The target was the uncharacterized protein YkvR from Bacillus subtilis.

Target sequence: MKTLRLNNVTLEMAAYQEESEPKRKIAFTLNVTSETYHDIAVLLYEKTFNVEVPERDLAFRGEMTNYSTSLTNLYEPGAVSEFYIEITEIDKNADS

Starting minibinder sequence: SYLVHRFDQIMLSFANRVKGEPSEPYEEEYRRELREVLKGMSPEAAREALRVVRRMKRKRSLSSSDRILVEIAEDMVEEFLAQQ

Structure prediction before any mutation:
């Protein structure tokens, strides 16, 4: 299980994939509970991130290009929902 | 509460799918989904939802479309609470 940092917030990924072409992209899942859900939602609402995956020696500035959640209901304490997220590197080589 | 999580999920989903300014039908569907969740909330849950919406609203990098959507959500929760 890999550690992820988004804008200095440390998260534990339940699943992880990466691509380098055509652009650097990561796809991952987070397990969220009723206790962590809205903190995660507020974080993701920023939509762009400094992304670090230390286990992969990976760091880049990215934007969220896909987002979905499982249909799992959070009716009860301890229930877990699964967030699926894709973050694609922002092409910032633009002209200064 | 669970309904606050549903409310946050709707906000995040619509913000991530919007491209450019939200169209009128897009805003109507957004309001419809939010209203459905708000109807089931206690005043306490609605106050929790408002706190979260205001945290989202304070993000420095909100696009104009994100701001429109977060402001709609804020207005709806405030109106709901005023009727309680």
């Amino acid at each position: 299980m890999k550690t992820l940092r988004l804008n200095n917030v440390t998260l534990e990924m339940a699943a992880y994939q990466e691509e380098s072409e055509p652009k650097r992209k990561i796809a991952f899942t987070l397990n969220v509970t009723s206790e962590t859900y809205h903190d995660i939602a507020v974080l993701l609402y920023e939509k762009t991130f400094n992304v670090e995956v230390p286990e992969r020696d990976l760091a880049f500035r990215g934007e969220m290009t896909n987002y979905s959640t499982s249909l799992t209901n959070l009716y009860e304490p301890g229930a877990v929902s699964e967030f699926y997220i894709e973050i694609t590197e922002i092409d910032k080589n633009a002209d200064s | 509460s669970y309904l606050v999580h549903r409310f946050d999920q709707i906000m995040l989903s619509f913000a991530n799918r919007v491209k450019g300014e939200p169209s009128e039908p897009y805003e109507e569907e957004y309001r419809r989904e939010l209203r459905e969740v708000l109807k089931g909330m206690s005043p306490e849950a609605a106050r929790e939802a408002l706190r979260v919406v205001r945290r989202m609203k304070r993000k420095r990098s909100l696009s104009s479309s994100d701001r429109i959507l977060v402001e709609i959500a804020e207005d709806m929760v405030e109106e709901f609470l005023a009727q309680q």

All structures and outcomes described here were predicted computationally, and none was measured.

## Mutant H5D/S61G

After H5D/S61G, the binder was predicted to hold the target more loosely than the starting design, the current lead. The mutations added a negative charge to helix 1 and a flexible glycine to a loop. Neither design could be placed reliably on the target, so no contacts explained the loss.

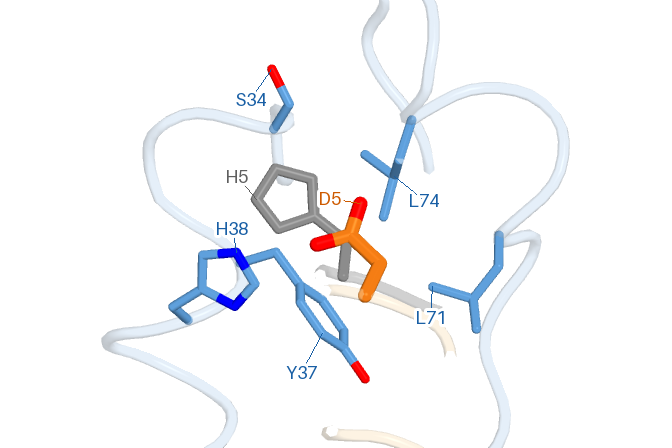
Binder mutation H5D, with the old side chain in gray, the new one in orange and target residues, including Y37, H38 and L71, in blue. In every panel, a dashed line is a polar contact in that particular model; only those that persist from model to model count as bonds in the text.

## Mutant V52Y/R55L

The predicted change in binding for V52Y/R55L was a decrease. Binder helix 3 gained an aromatic ring and lost a positive charge, but the binding mode remained uncertain and neither mutation could be singled out.

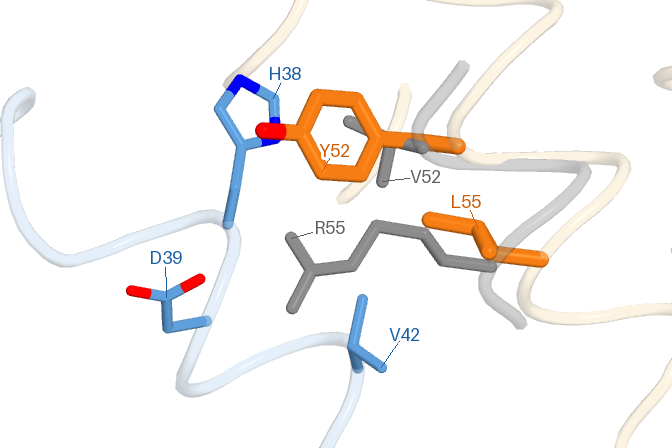
V52Y/R55L with target H38, D39 and V42.

## Mutant V52S

V52S neither helped nor hurt modelled binding appreciably. Exchanging a hydrophobic side chain in binder helix 3 for a small polar one left the placement unresolved.

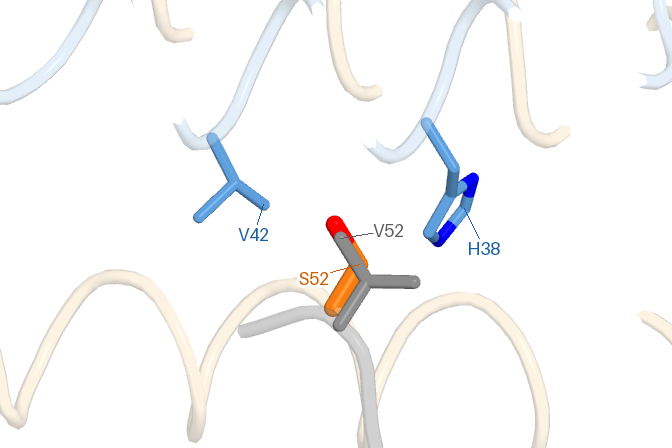
V52S with target H38 and V42.

## Mutant L12Y

When L12Y was made, predicted affinity slipped. Tyrosine may have been too bulky or polar for this position in binder helix 1, although there was no dependable complex to support that inference.

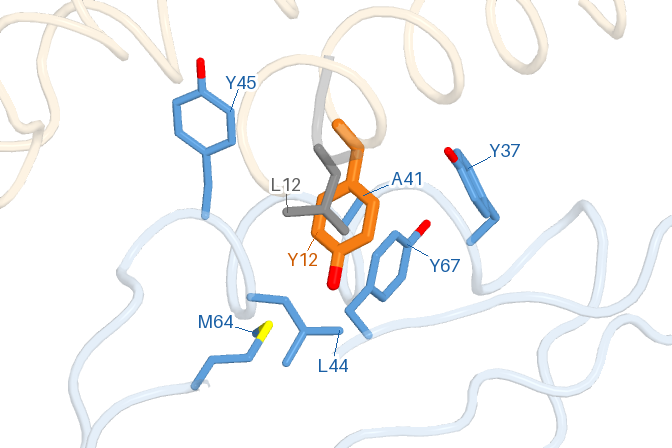
L12Y with target A41, L44, Y45 and Y67.

## Mutant R55W

Under R55W, computed binding was worse. Here the arginine in binder helix 3 was replaced on its own, suggesting that its charge or flexibility was useful, though its partners could not be identified.

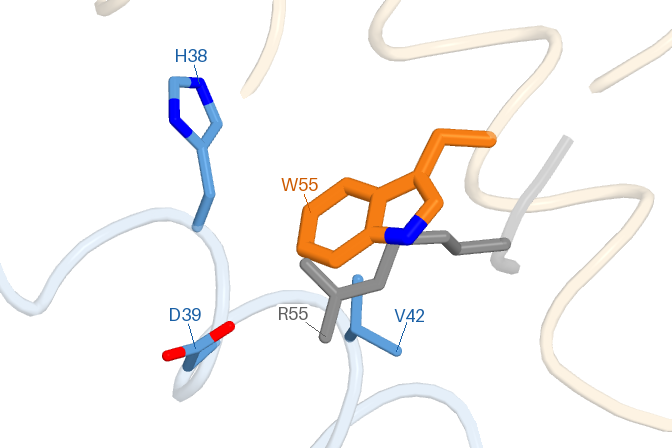
R55W with target H38, D39 and V42.

## Mutant E48N

With E48N in place, predicted binding stayed roughly level, and the mutation was not kept. The neutral asparagine that replaced glutamate in binder helix 3 made no consistent contact with the target.

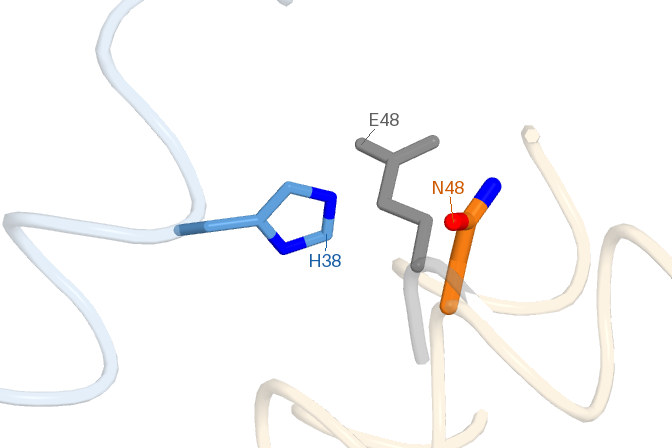
E48N with target H38.

## Mutant M11R/R55F

After M11R/R55F, the binder was expected to grip more weakly than the current lead. Helix 1 gained a positive charge while helix 3 again lost one. This fitted a preference for binder R55, but no reliable contacts were available and M11R may have contributed.

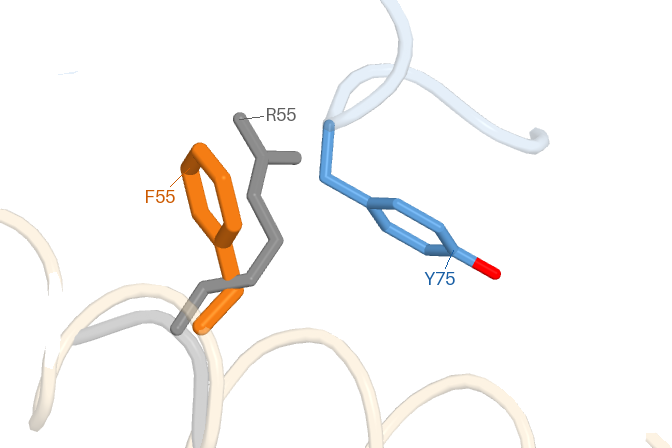
R55F with target Y75, the old binder superimposed on the new pose.

## Mutant R55L/K59F

For R55L/K59F, the model gave a decrease in binding. Hydrophobic residues replaced positive charges in binder helix 3 and the following loop, still without a defined interface. Every replacement of R55 had thus accompanied a loss.

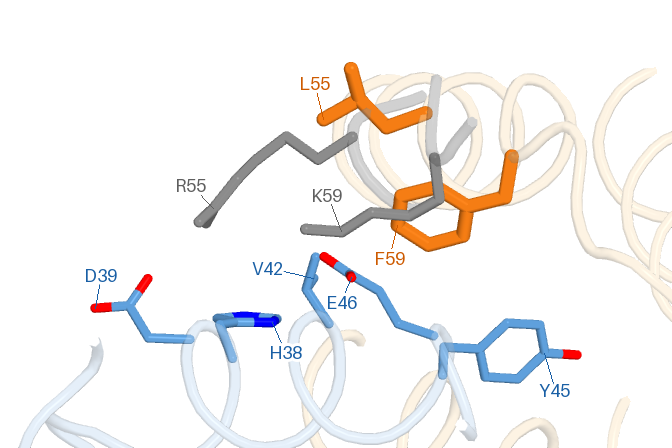
R55L/K59F with target D39, V42, Y45 and E46.

## Mutant N16V

N16V helped predicted binding, and this mutant became the current lead. The binder now had a credible placement, with V16 in helix 1 resting against target strand residues M64 and T65. Valine probably suited their nonpolar surfaces better than asparagine, whose amide is costly to bury without hydrogen-bond partners.

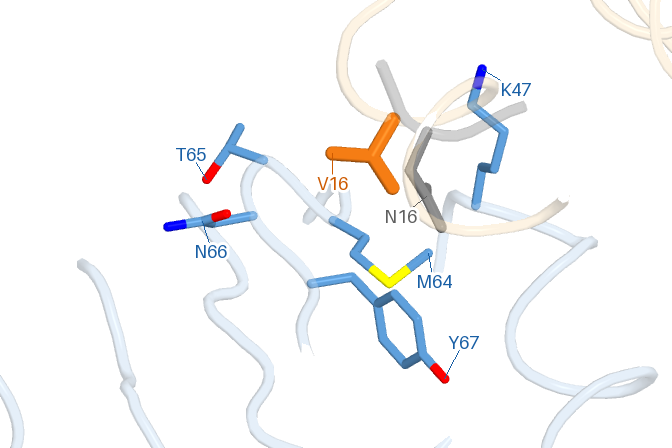
N16V with target M64, T65 and N66.

## Mutant R6Y/Q9V

When R6Y/Q9V was introduced, predicted affinity dropped sharply. In helix 1 of the current lead, R6 lay against target L71, and Q9 against target Y67, T69 and L71. Changing both left the binder without a reliable placement, and their separate effects could not be resolved.

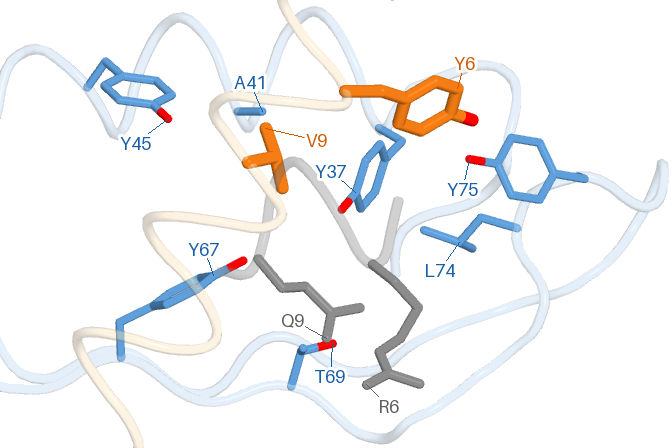
R6Y/Q9V with target Y67, T69, L74 and Y75.

## Mutant A15L

Under A15L, modelled binding was far worse. A15 in binder helix 1 had sat against target Y45 and hydrogen-bonded through its backbone to target K47. With leucine the binding mode became uncertain, perhaps because the larger side chain did not fit in this sequence background.

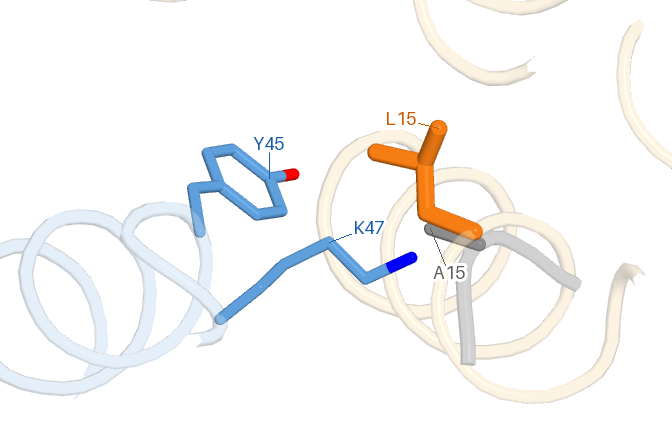
A15L with target Y45 and K47.

## Mutant S13Q/A15L

With S13Q/A15L in place, predicted binding fell steeply. Binder S13 in helix 1 had only grazed target Y67, and lengthening it to glutamine did not restore a defined interface. A15L alone had been enough to produce such a loss.

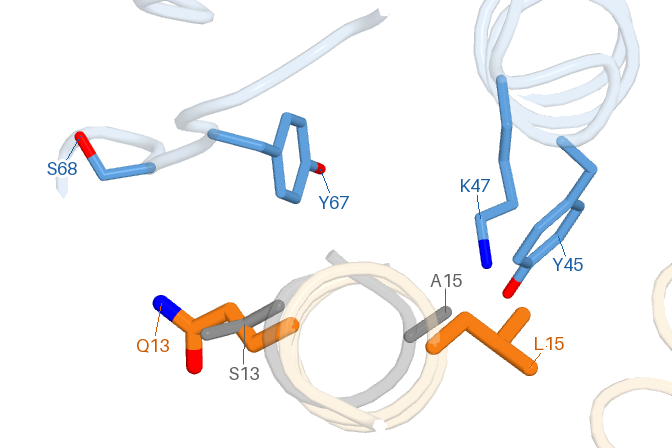
S13Q/A15L with target Y45, K47, Y67 and S68.

## Mutant R6A/M76A

After R6A/M76A, the modelled hold on the target was looser than the current lead's. Binder residue 6 moved from target L71 to L74, while residue 76 in helix 4 made no lasting contact in either form. The binder's N-terminus gained packing on target Y75, E76 and P77, but contacts with target H38, Y67 and F83 were lost, apparently an unfavorable exchange.

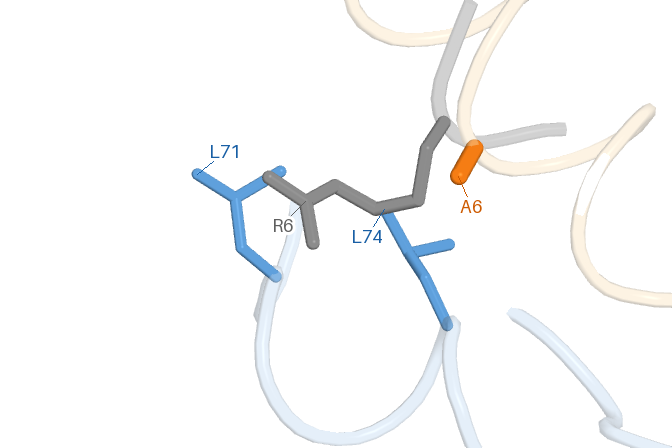
R6A with target L71 and L74.

## Mutant H5N/K59R

The computed effect of H5N/K59R was a decrease in binding. Binder H5 had packed against target Y37, L71 and F83. Asparagine kept Y37, adding a backbone hydrogen bond to it, and met L74 instead of the others. Binder R59 preserved the lysine's packing on target V42 and salt bridge to E46, so loss of the histidine ring was the likelier cause, though it was not isolated.

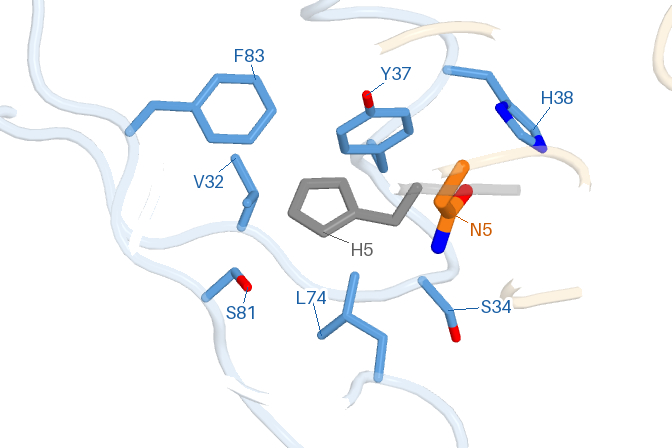
H5N with target Y37, L74 and F83.

## Mutant R6I/M56V

R6I/M56V hurt predicted binding. The long methionine in binder helix 3 had spanned target helix residues A41, V42 and Y45, whereas valine reached only Y45. Binder residue 6 again moved from target L71 to L74, and binder E48 lost a hydrogen bond to target H38. Either mutation could have been responsible.

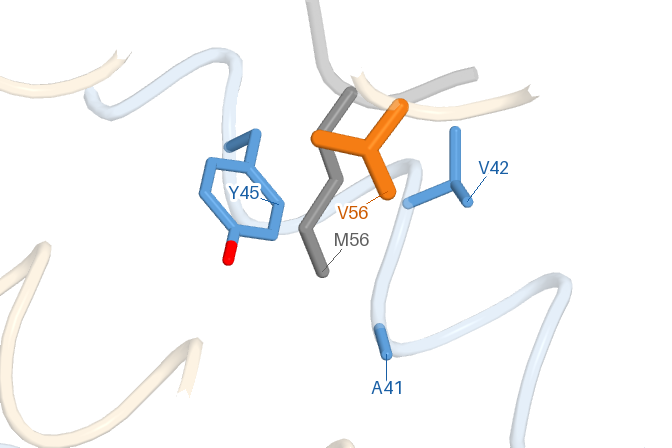
M56V with target A41, V42 and Y45.

## Mutant Q9N/D66Q

When Q9N/D66Q was made, predicted affinity climbed, and both mutations joined N16V in the current lead. Binder Q9 had packed against target Y67, T69 and L71, whereas the shorter asparagine hydrogen-bonded to Y67 and kept L71. In binder helix 4, residue 66 exchanged its salt bridge with target K47 for hydrogen bonds to target Y45 and E46, while packing against Y45 and K47. The backbone of binder V70 also bonded to Y45. The added hydrogen bonds plausibly explained the gain, but neither mutation was tested alone.

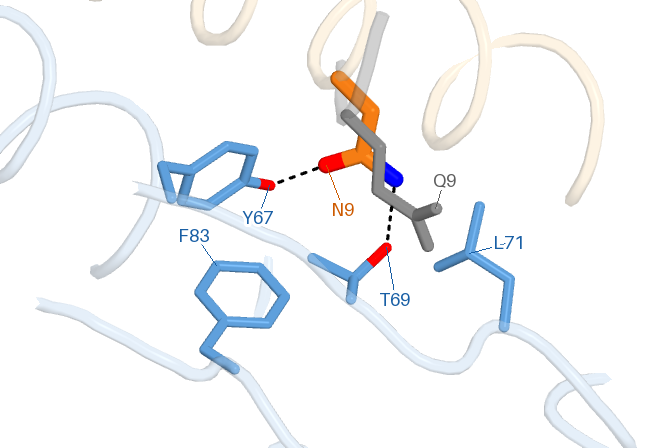
Q9N with target Y67, T69 and L71.

## Mutant N9F/M56I

Under N9F/M56I, computed binding was much worse. Binder F9 lay against target Y67, T69 and L71 but could not reproduce the asparagine's hydrogen bond, and binder I56 no longer reached target A41 or V42. Binder L12, A15 and V16 also lost contacts, suggesting that helix 1 was displaced despite new hydrogen bonds to target Y37 and Y45.

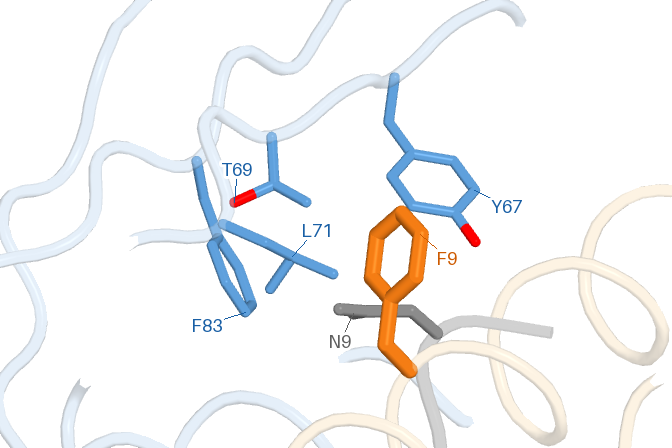
N9F with target Y67, T69 and L71.

## Mutant M56I/K59Y

With M56I/K59Y in place, expected binding stayed about level, and the current lead was retained. Binder I56 again touched only target Y45, while Y59 gave up the salt bridge to target E46 and packed against V42 and Y45. The binder shifted, losing contacts with target Y37, A41 and Y67 but gaining others at N73, L74 and Y75, which may have compensated.

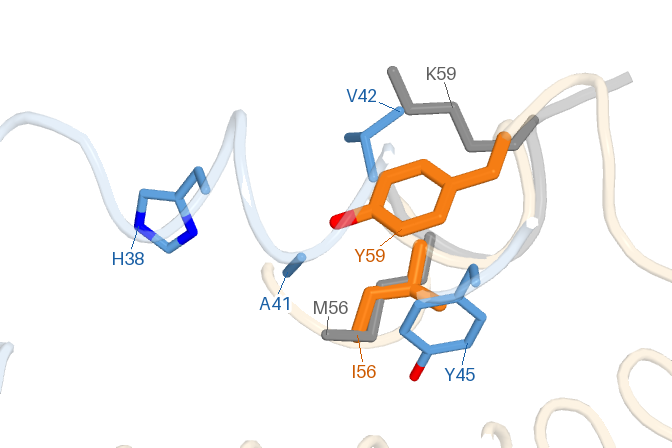
M56I/K59Y with target A41, V42 and Y45, the old binder superimposed on the new pose.

## Mutant A15L/Q66G

After A15L/Q66G, the binder was predicted to hold slightly more tightly than the current lead, and both mutations were kept. Binder L15 retained the alanine's contacts and added packing on target K47, while binder M11 now touched target Y45. Binder G66 kept only a backbone hydrogen bond to Y45. Removing the side chain at 66 may have made room for the previously harmful leucine, since both positions faced the same target residues, although the background now also contained N9.

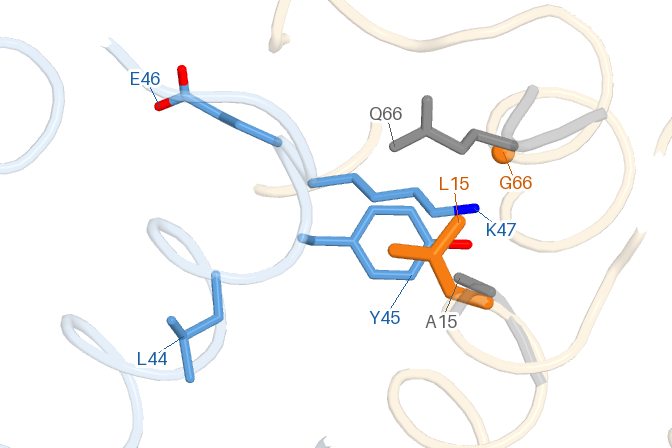
A15L/Q66G with target Y45, E46 and K47.

## Overall design and target preferences

The best design carried Q9N/A15L/N16V/D66G and was predicted to bind far better than the starting design, with moderate confidence in its interface.

Final sequence: SYLVHRFDNIMLSFLVRVKGEPSEPYEEEYRRELREVLKGMSPEAAREALRVVRRMKRKRSLSSSGRILVEIAEDMVEEFLAQQ

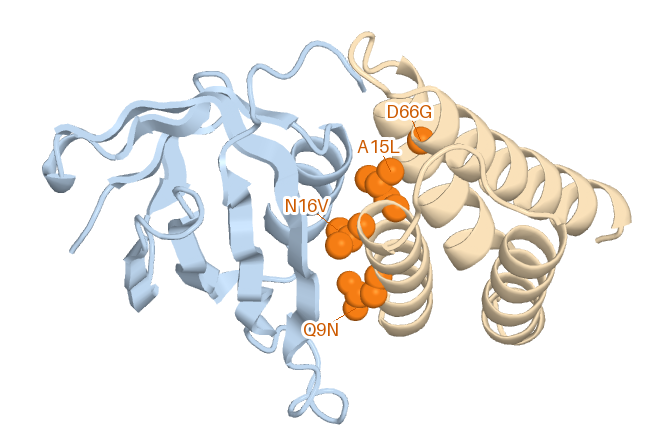
The whole final complex, with the target in pale blue, the binder in pale orange and side chains that differ from the start as orange spheres.

The predictions favored a binder that covered the target helix from Y37 to E46 and the neighboring strand. In binder helix 1, this meant valine at 16 against target M64, T65 and N66, leucine at 12 among target A41, L44, Y45 and Y67, a short amide at 9 bonding to target Y67, and histidine at 5 against target Y37. Binder M11, L15, M56, L62 and V70 surrounded target Y45 with hydrophobic side chains, M56 also reaching target A41 and V42. Polar contacts bordered this patch: binder D8 and E48 hydrogen-bonded to target H38, and binder R55 and K59 formed salt bridges with target D39 and E46, respectively.

On the binder, the predictions disfavored tyrosine at 12 and hydrophobic replacements for R55, and they favored leucine at 15 only alongside G66 and N9. On weaker evidence from paired mutations, they also argued against hydrophobic residues at 9, replacing H5 or R6, and β-branched residues at 56, which shortened its reach and never accompanied a gain.